# Recognition of a strand edge by a nanobody: a DUF971 domain-containing protein

A single glutamate stands out at this site. It lies on a strand of the target among mostly apolar and basic neighbours, and several binder loops converge on it. The target is a bacterial DUF971 domain-containing protein, and the binder is a nanobody.

Target sequence: MPTRPVDLKKADEQTLQIDWEDGETSFYPLAFLRRRCPCASCEEARHAKTASNPFRVLQPHEIITDQVTVVRAEVVGRYALHFDWSDGHHEGIYTFDFLRELAQEEVCRKLKEEREQTKG

Starting nanobody: EVQLVESGGGLVQPGGSLRLSCVGSGRDVGLSDVGWYRQAPGQEPEFLARIELLLPPEYADSVKGRFTISRDLAKSTVYLQMDYLKPEDTAVYYCNARIYRLREEAWGQGTQVTVSS

Modelled complex:
Amino acid sequence: MPTRPVDLKKADEQTLQIDWEDGETSFYPLAFLRRRCPCASCEEARHAKTASNPFRVLQPHEIITDQVTVVRAEVVGRYALHFDWSDGHHEGIYTFDFLRELAQEEVCRKLKEEREQTKG
Amino acid sequence: EVQLVESGGGLVQPGGSLRLSCVGSGRDVGLSDVGWYRQAPGQEPEFLARIELLLPPEYADSVKGRFTISRDLAKSTVYLQMDYLKPEDTAVYYCNARIYRLREEAWGQGTQVTVSS
């Protein structure tokens, strides 16, 4: 049984915080979450970058800025979150298991450490 | 489909408190966007409070400061804590969920709150 969130908040304008049922807290840069969107289009775009022509010109919809934010979030069933992003993207379903995996990545771990140090 | 069940209503004296619960069940039970409404006999329905993910709760002026909406996502439950109740708060209270991704809306069957000596 995957751990479920008990609460979601914006820890700041560019950071999502998830409080989990097991007492853990995760922090995610919003741009990081957007770049890791698991939808088929985003997966294909990431694959194309690693396997395709390095001189390919990115289309405007493929550019994800550090200023991207979440317009709306929803819980899907008992297993995932869905986000509407400020760039208009809305296709990804982020399972709770996937979100917990992402929380272990370096950018999220460092952000959690930083916030815990500043709060004491 | 989403089903909503309200509970926690009852008879209470003026100045008292009640905590209403809205429990979601069914396919899309996350309760991401939930509002509370009430309707007294012969009156129009009245919006009271709404909670969405990542946004501050919203309250009608008539209940601001007395009612508090909250949520436990893991239990698929939204609460309305009602304090300093007045006879004017007597009504049937309904919860409403919007599933934005599916463009769907669900209502509970309502729970009666009666504030009377």

Numbering runs sequentially along each chain and does not follow an antibody scheme. The structures and the binding outcomes below are all plausible estimates from a structure prediction model; nothing was measured.

The glutamate is the target's E74. In the starting model, the binder's S32 (CDR1), L53 (CDR2), and Y100 and R101 (CDR3) all met it. Beside it, the binder's L54 (CDR2) lay in an apolar patch formed by the target's L8, L16, V70 and A73, with K9 at its rim. The framework residues L73 and A74 reached the target's first strand and the loop before it. Each variant below was built on the best design so far, called the incumbent.

## L54->Y/Y100->E/R101->N

This variant combined a CDR2 substitution, L54->Y, with Y100->E and R101->N in CDR3. It was a poorer predicted binder than the starting design, which remained the incumbent. Y54 still packed against the target's K9, L16 and V70 and gained a backbone hydrogen bond with K10, but it lost L8 and A73. In CDR3, Y100 had packed on R72 and E74, and E100 held nothing steadily. N101 lost R101's backbone hydrogen bond to E74 and its packing on V76 and H82. A likely contributor was the negative charge of E100 close to the target's E74, though the substitutions were not separated.

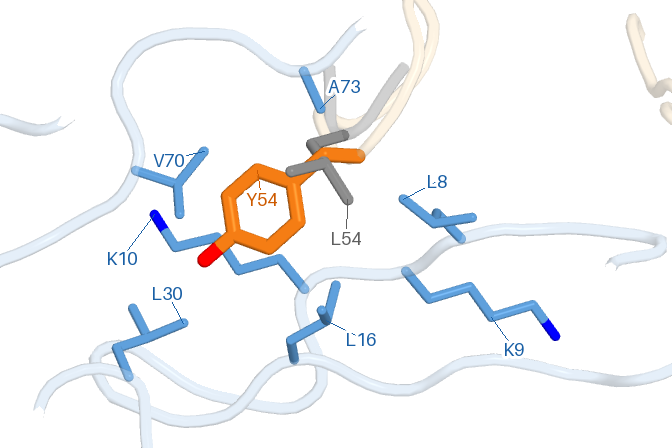
L54->Y in orange over the old leucine in gray, with the target's L8, K9, K10, L16, L30, V70 and A73 in blue. Only one of the repeated predictions is pictured each time, with dashes for its possible hydrogen bonds; the text follows the consensus of the predictions, so the two can differ.

## L54->E/R98->L/Y100->I

Here L54->E in CDR2 was joined by R98->L and Y100->I in CDR3. Predicted affinity decreased sharply, and the incumbent stayed as it was. The model found no reliable placement for the new side chains, so only the old contacts can be discussed. L54 had filled the target's apolar patch, Y100 had packed on R72 and E74, and R98 had only grazed E74. A charged glutamate probably suited the apolar patch badly, but the share of each substitution is unknown.

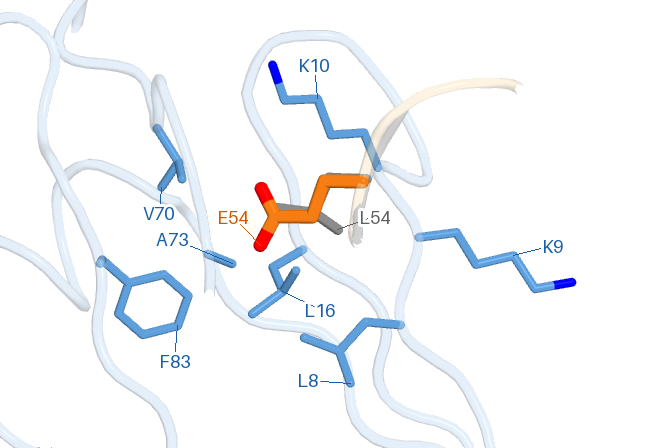
L54->E laid onto the earlier design's pose, with the target's L8, K9, K10, L16, V70, A73 and F83.

## L53->P/L54->K

Two neighbours in CDR2 changed together, L53->P and L54->K. The modelled interaction became much weaker, so the incumbent was kept. Again the new side chains could not be placed with confidence. The old L53 had lain against the target's A73 and E74, while L54 occupied the patch around L8, L16 and V70. Lysine would have brought a positive charge to a mostly apolar surface bordered by the target's own K9, a plausible reason for part of the loss.

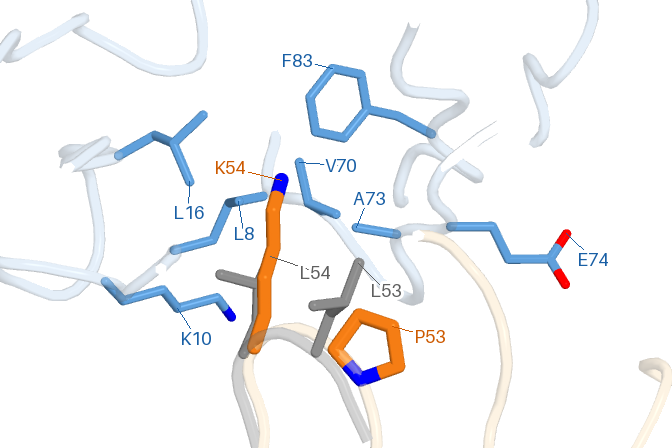
L53->P and L54->K laid onto the earlier design's pose, with the target's L8, K10, L16, V70, A73, E74 and F83.

## V29->P

This variant carried one substitution in CDR1, V29->P. It was a better predicted binder and became the new incumbent. V29 had only skimmed the target's G77 and R78, whereas P29 packed against both. Next to it, the side chain of the binder's D28 gained a hydrogen bond to the backbone of G77. As the substitution stood alone, the predicted gain belongs to it, and the closer contact of CDR1 with this loop is the likely reason.

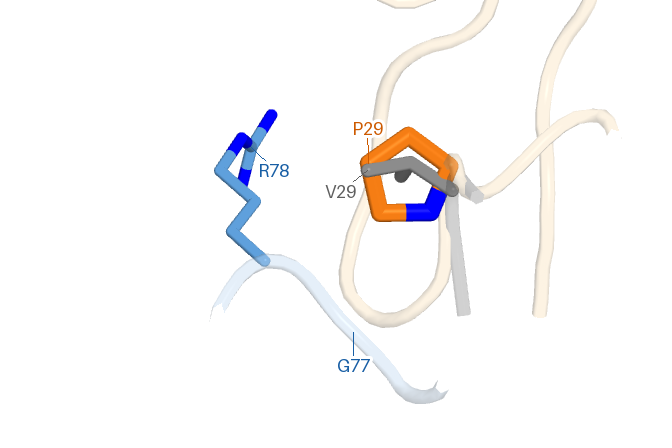
V29->P beside the target's G77 and R78.

## D28->Y/S32->M/L53->I

On the proline-bearing incumbent, D28->Y and S32->M in CDR1 were combined with L53->I in CDR2. Predicted affinity fell by a large margin, and the incumbent was retained. Y28 packed on the target's V76 but gave up D28's hydrogen bond to the backbone of G77. M32 touched L8, A73 and E74, yet lost S32's hydrogen bond to the backbone of V75. I53 moved from A73 and E74 to L8 and K9, and P29 shifted from G77 and R78 to V75. The largely apolar methionine was probably a poor substitute for serine's hydrogen bond, one possible cost among several.

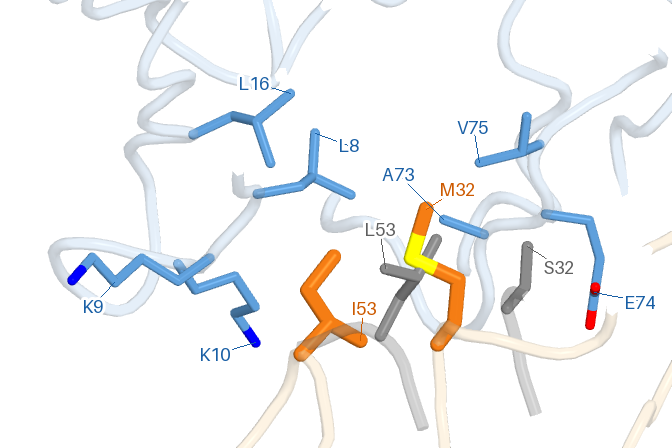
S32->M and L53->I, with the target's L8, K9, K10, L16, A73, E74 and V75.

## G26->Y/L53->I

This variant paired G26->Y in CDR1 with L53->I in CDR2. It was a poorer predicted binder, and the incumbent did not change. G26 had lain near the target's R78; Y26 found no lasting contact there. I53 kept A73 and gained L8 but lost E74. D28's hydrogen bond to the backbone of G77 also disappeared. The bulk of tyrosine in place of glycine may have disturbed this part of CDR1, although isoleucine's share cannot be separated.

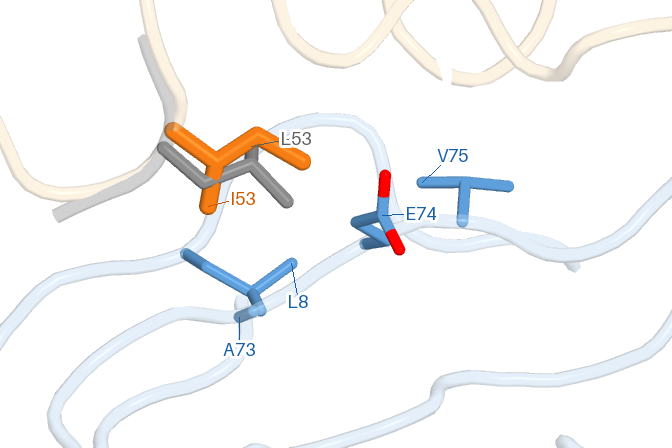
L53->I beside the target's L8, A73, E74 and V75.

## L53->V/I99->P/R101->Y

L53->V in CDR2 was tested together with I99->P and R101->Y in CDR3. The modelled interaction was far weaker, leaving the incumbent in place. V53 exchanged E74 for L8 while keeping A73, and P99 grazed R72 where I99 had grazed E74. Y101 retained only H82, losing V76 and the backbone hydrogen bond to E74; the unchanged Y100 lost its own backbone hydrogen bond to E74 as well. The binder's R71 gained a salt bridge with the target's D7, but this evidently did not compensate. The weakened CDR3 hold on E74 was probably the main cost.

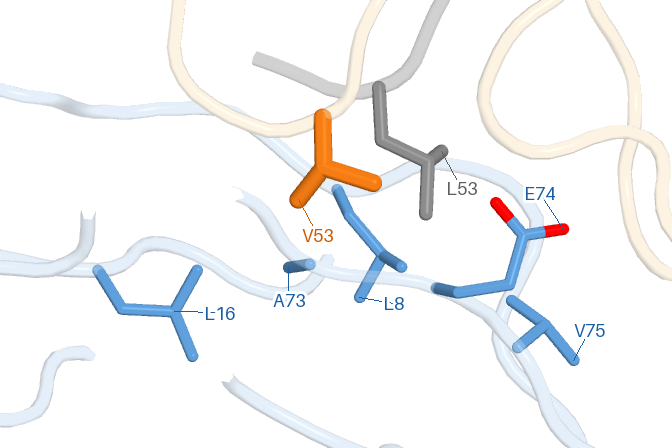
L53->V, with the target's L8, L16, A73, E74 and V75.

## S32->N/L53->F/Y100->L

One substitution was made in each CDR: S32->N, L53->F and Y100->L. Predicted affinity dropped greatly, and the incumbent survived. All the altered residues had touched the target's E74, S32 also bonding to the backbone of V75 and Y100 packing on R72. None of the replacements could be placed dependably, so the contacts do not show which of them caused the loss.

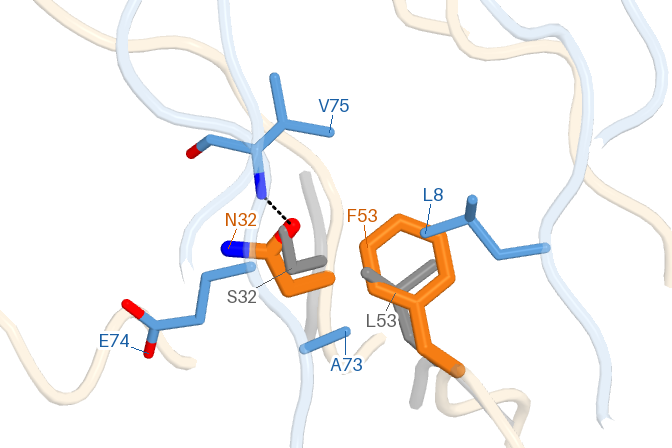
S32->N and L53->F near the target's L8, A73, E74 and V75.

## Y100->Q

This variant changed only CDR3, with Y100->Q. Its predicted affinity was essentially unchanged, and the incumbent was kept. Q100 packed on the target's R72 and E74 and made the same backbone hydrogen bond to E74 as Y100 had. The unchanged L54 also reached K10. An aromatic ring therefore seems dispensable at this position, provided the replacement keeps these contacts.

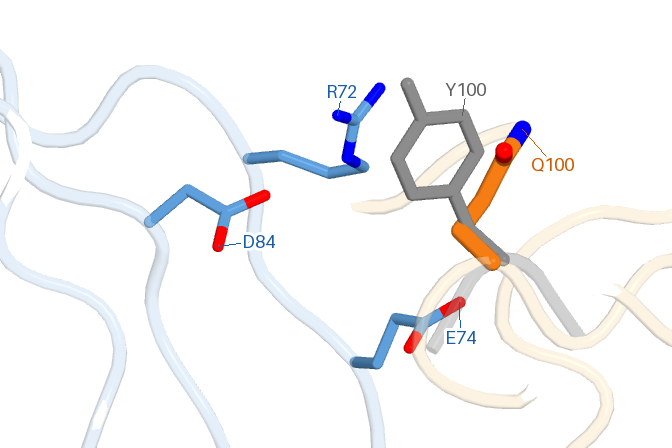
Y100->Q beside the target's R72, E74 and D84.

## L54->E/I99->Y

L54->E in CDR2 was paired with I99->Y in CDR3. The result was a much poorer predicted binder, so the incumbent stood. This time E54 was placed: it packed on the target's R72 and its side chain bonded to the backbone of A73, but L54's apolar contacts were gone. Y99 merely skimmed E74, as I99 had. R71 gained a salt bridge with the target's D7, while R101 lost V76. The new polar contacts probably did not repay the loss of the apolar ones.

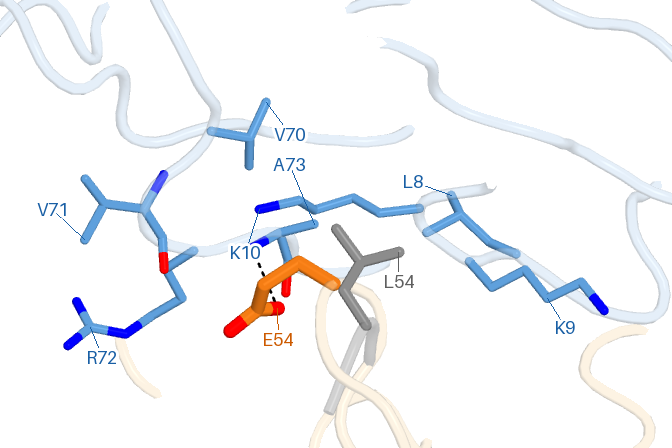
L54->E, with the target's L8, K9, K10, V70, V71, R72 and A73.

## G26->Y/G30->Y/R98->K

Two CDR1 glycines became tyrosines, G26->Y and G30->Y, alongside R98->K in CDR3. Predicted affinity decreased, and the incumbent was unchanged. Y26 packed on the target's R78 and formed a backbone hydrogen bond to it, but Y30 settled against nothing. K98 kept the positive charge and the same light touch on E74. D28 lost its hydrogen bond to the backbone of G77. The added bulk in CDR1 may have displaced D28, though neither tyrosine was tested alone.

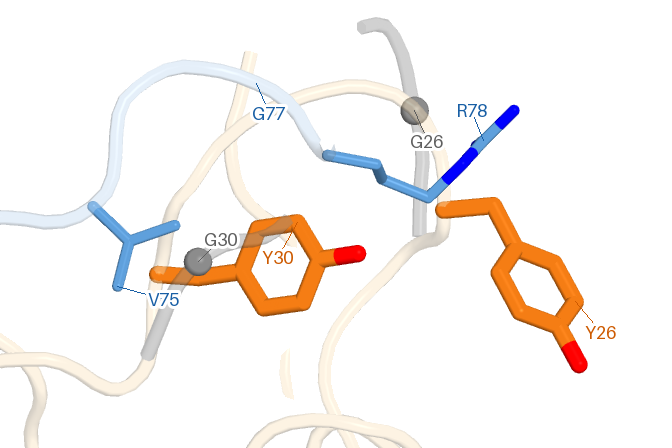
G26->Y and G30->Y, with the target's V75, G77 and R78.

## L55->K/Y100->H

L55->K in CDR2 was combined with Y100->H in CDR3. The modelled interaction became stronger, and this variant was the new incumbent. H100 preserved Y100's packing on the target's R72 and E74 and its backbone hydrogen bond to E74. L55 had made no steady contact; K55 came near the target's R72, a pairing of like charges that should not itself help. L54 also gained K10. The contacts leave most of the gain unexplained, and credit cannot be divided between the substitutions.

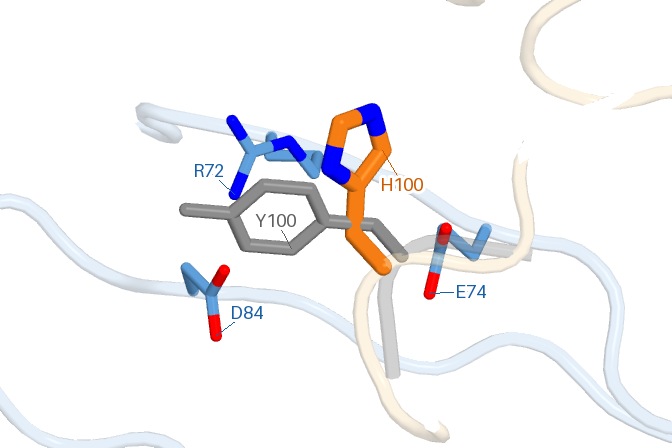
Y100->H beside the target's R72, E74 and D84.

## L102->S

This variant made the single CDR3 substitution L102->S. Predicted binding was about level with the incumbent, which was retained. Neither L102 nor S102 held the target steadily. The binder's framework residue S76 gained a hydrogen bond to the target's R78, with no visible benefit. Replacing an apolar side chain with a small polar one seems to be tolerated where it faces no partner.

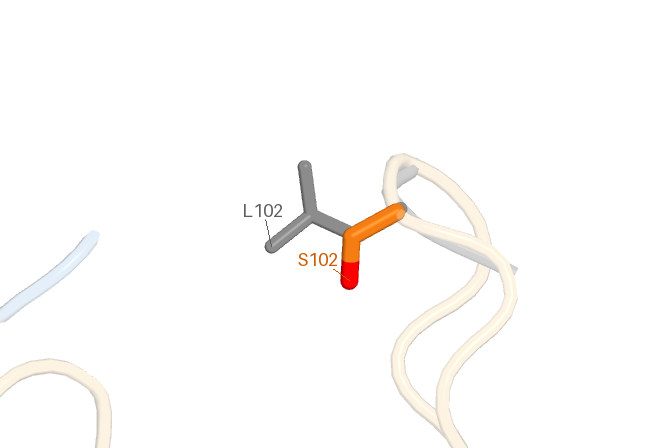
L102->S, with no target residue close enough to be drawn.

## L53->F

L53->F in CDR2 was tested alone. Predicted affinity barely moved, and the incumbent was carried on. F53 kept the target's L8 and A73 and exchanged E74 for V75. L54 lost its packing on K10 and L16, and K55 was no longer close to R72. The larger aromatic side chain probably fitted because it remained on the apolar part of the surface.

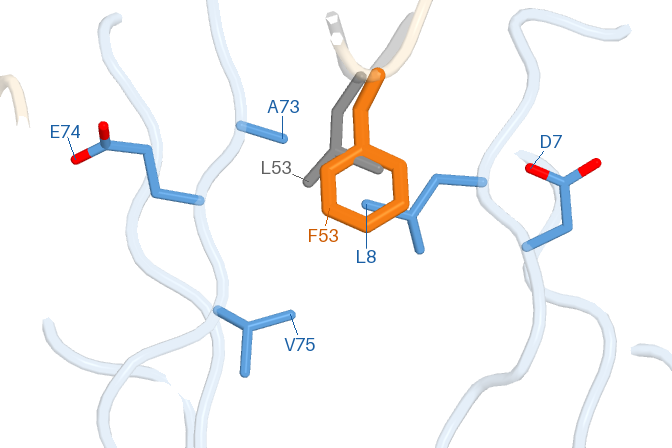
L53->F, with the target's D7, L8, A73, E74 and V75.

## V34->A/P57->T/L102->S

This variant joined V34->A in CDR1, P57->T in CDR2 and L102->S in CDR3. It was a better predicted binder and replaced the incumbent. None of these positions held the target steadily before or after. Elsewhere, D28 lost its packing on G77 and S76 lost a hydrogen bond to the target's R4. The contacts therefore do not explain the gain. L102->S had been neutral alone, but the set does not show which substitution mattered.

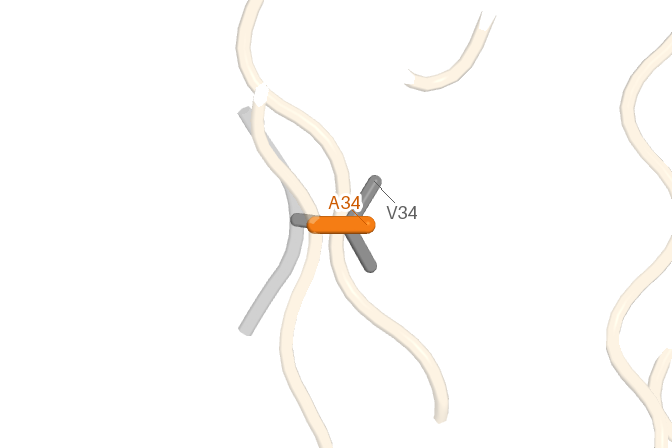
V34->A, with no target residue close enough to be drawn.

## G26->M/E52->Y

G26->M in CDR1 was combined with E52->Y in CDR2. Predicted affinity fell steeply, and the incumbent remained. M26 packed on the target's R78 but lost G26's backbone hydrogen bond to it. E52 had formed a salt bridge with the target's R72; Y52 made no steady contact. D28's hydrogen bond to the backbone of G77 was lost too. Removing the negative charge opposite R72 was a likely cost, though not an isolated one.

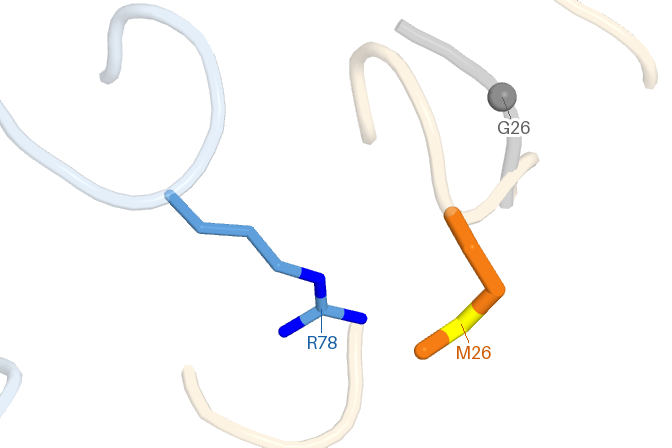
G26->M beside the target's R78.

## The best design

The overall best was the V34->A/P57->T/L102->S variant, which also carried V29->P, L55->K and Y100->H. It was a far better predicted binder than the starting design.

Best nanobody: EVQLVESGGGLVQPGGSLRLSCVGSGRDPGLSDAGWYRQAPGQEPEFLARIELLKPTEYADSVKGRFTISRDLAKSTVYLQMDYLKPEDTAVYYCNARIHRSREEAWGQGTQVTVSS

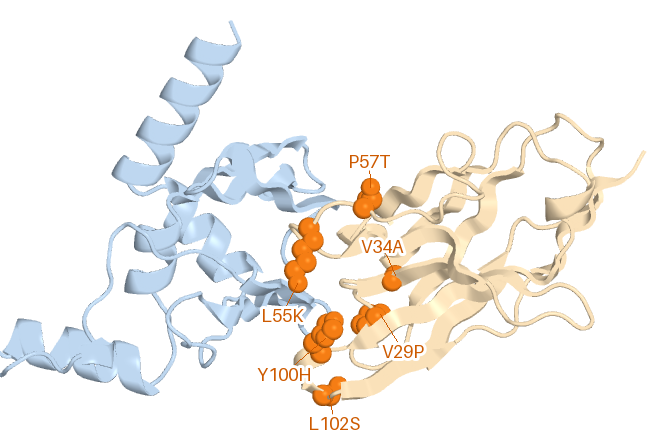
The whole complex, with the target in pale blue, the binder in pale orange and the side chains that differ from the start as orange spheres.

## What this target wants from a binder

The predictions favor an apolar side chain at position 54, facing the target's L8, L16, V70 and A73. Tyrosine, glutamate and lysine there all appeared in poorer variants, though always with other substitutions. Position 53 accepts leucine or phenylalanine; isoleucine, valine and proline occurred only in losing combinations.

Around the target's E74, CDR3 should keep its backbone hydrogen bonds. Position 100 tolerates tyrosine or glutamine, and histidine belongs to the best design; glutamate, isoleucine and leucine came only with losses. Arginine at 101 is the safer choice, as asparagine and tyrosine both accompanied weaker predictions.

In CDR1, proline at 29 has the clearest support, having been tested alone. Aspartate at 28 and serine at 32 offer side-chain hydrogen bonds worth keeping, and glycine at 26 is best left small. Glutamate at 52 suits the target's R72. Away from the contacts, alanine at 34, threonine at 57 and serine at 102 are favored as a set, for reasons the interface does not reveal.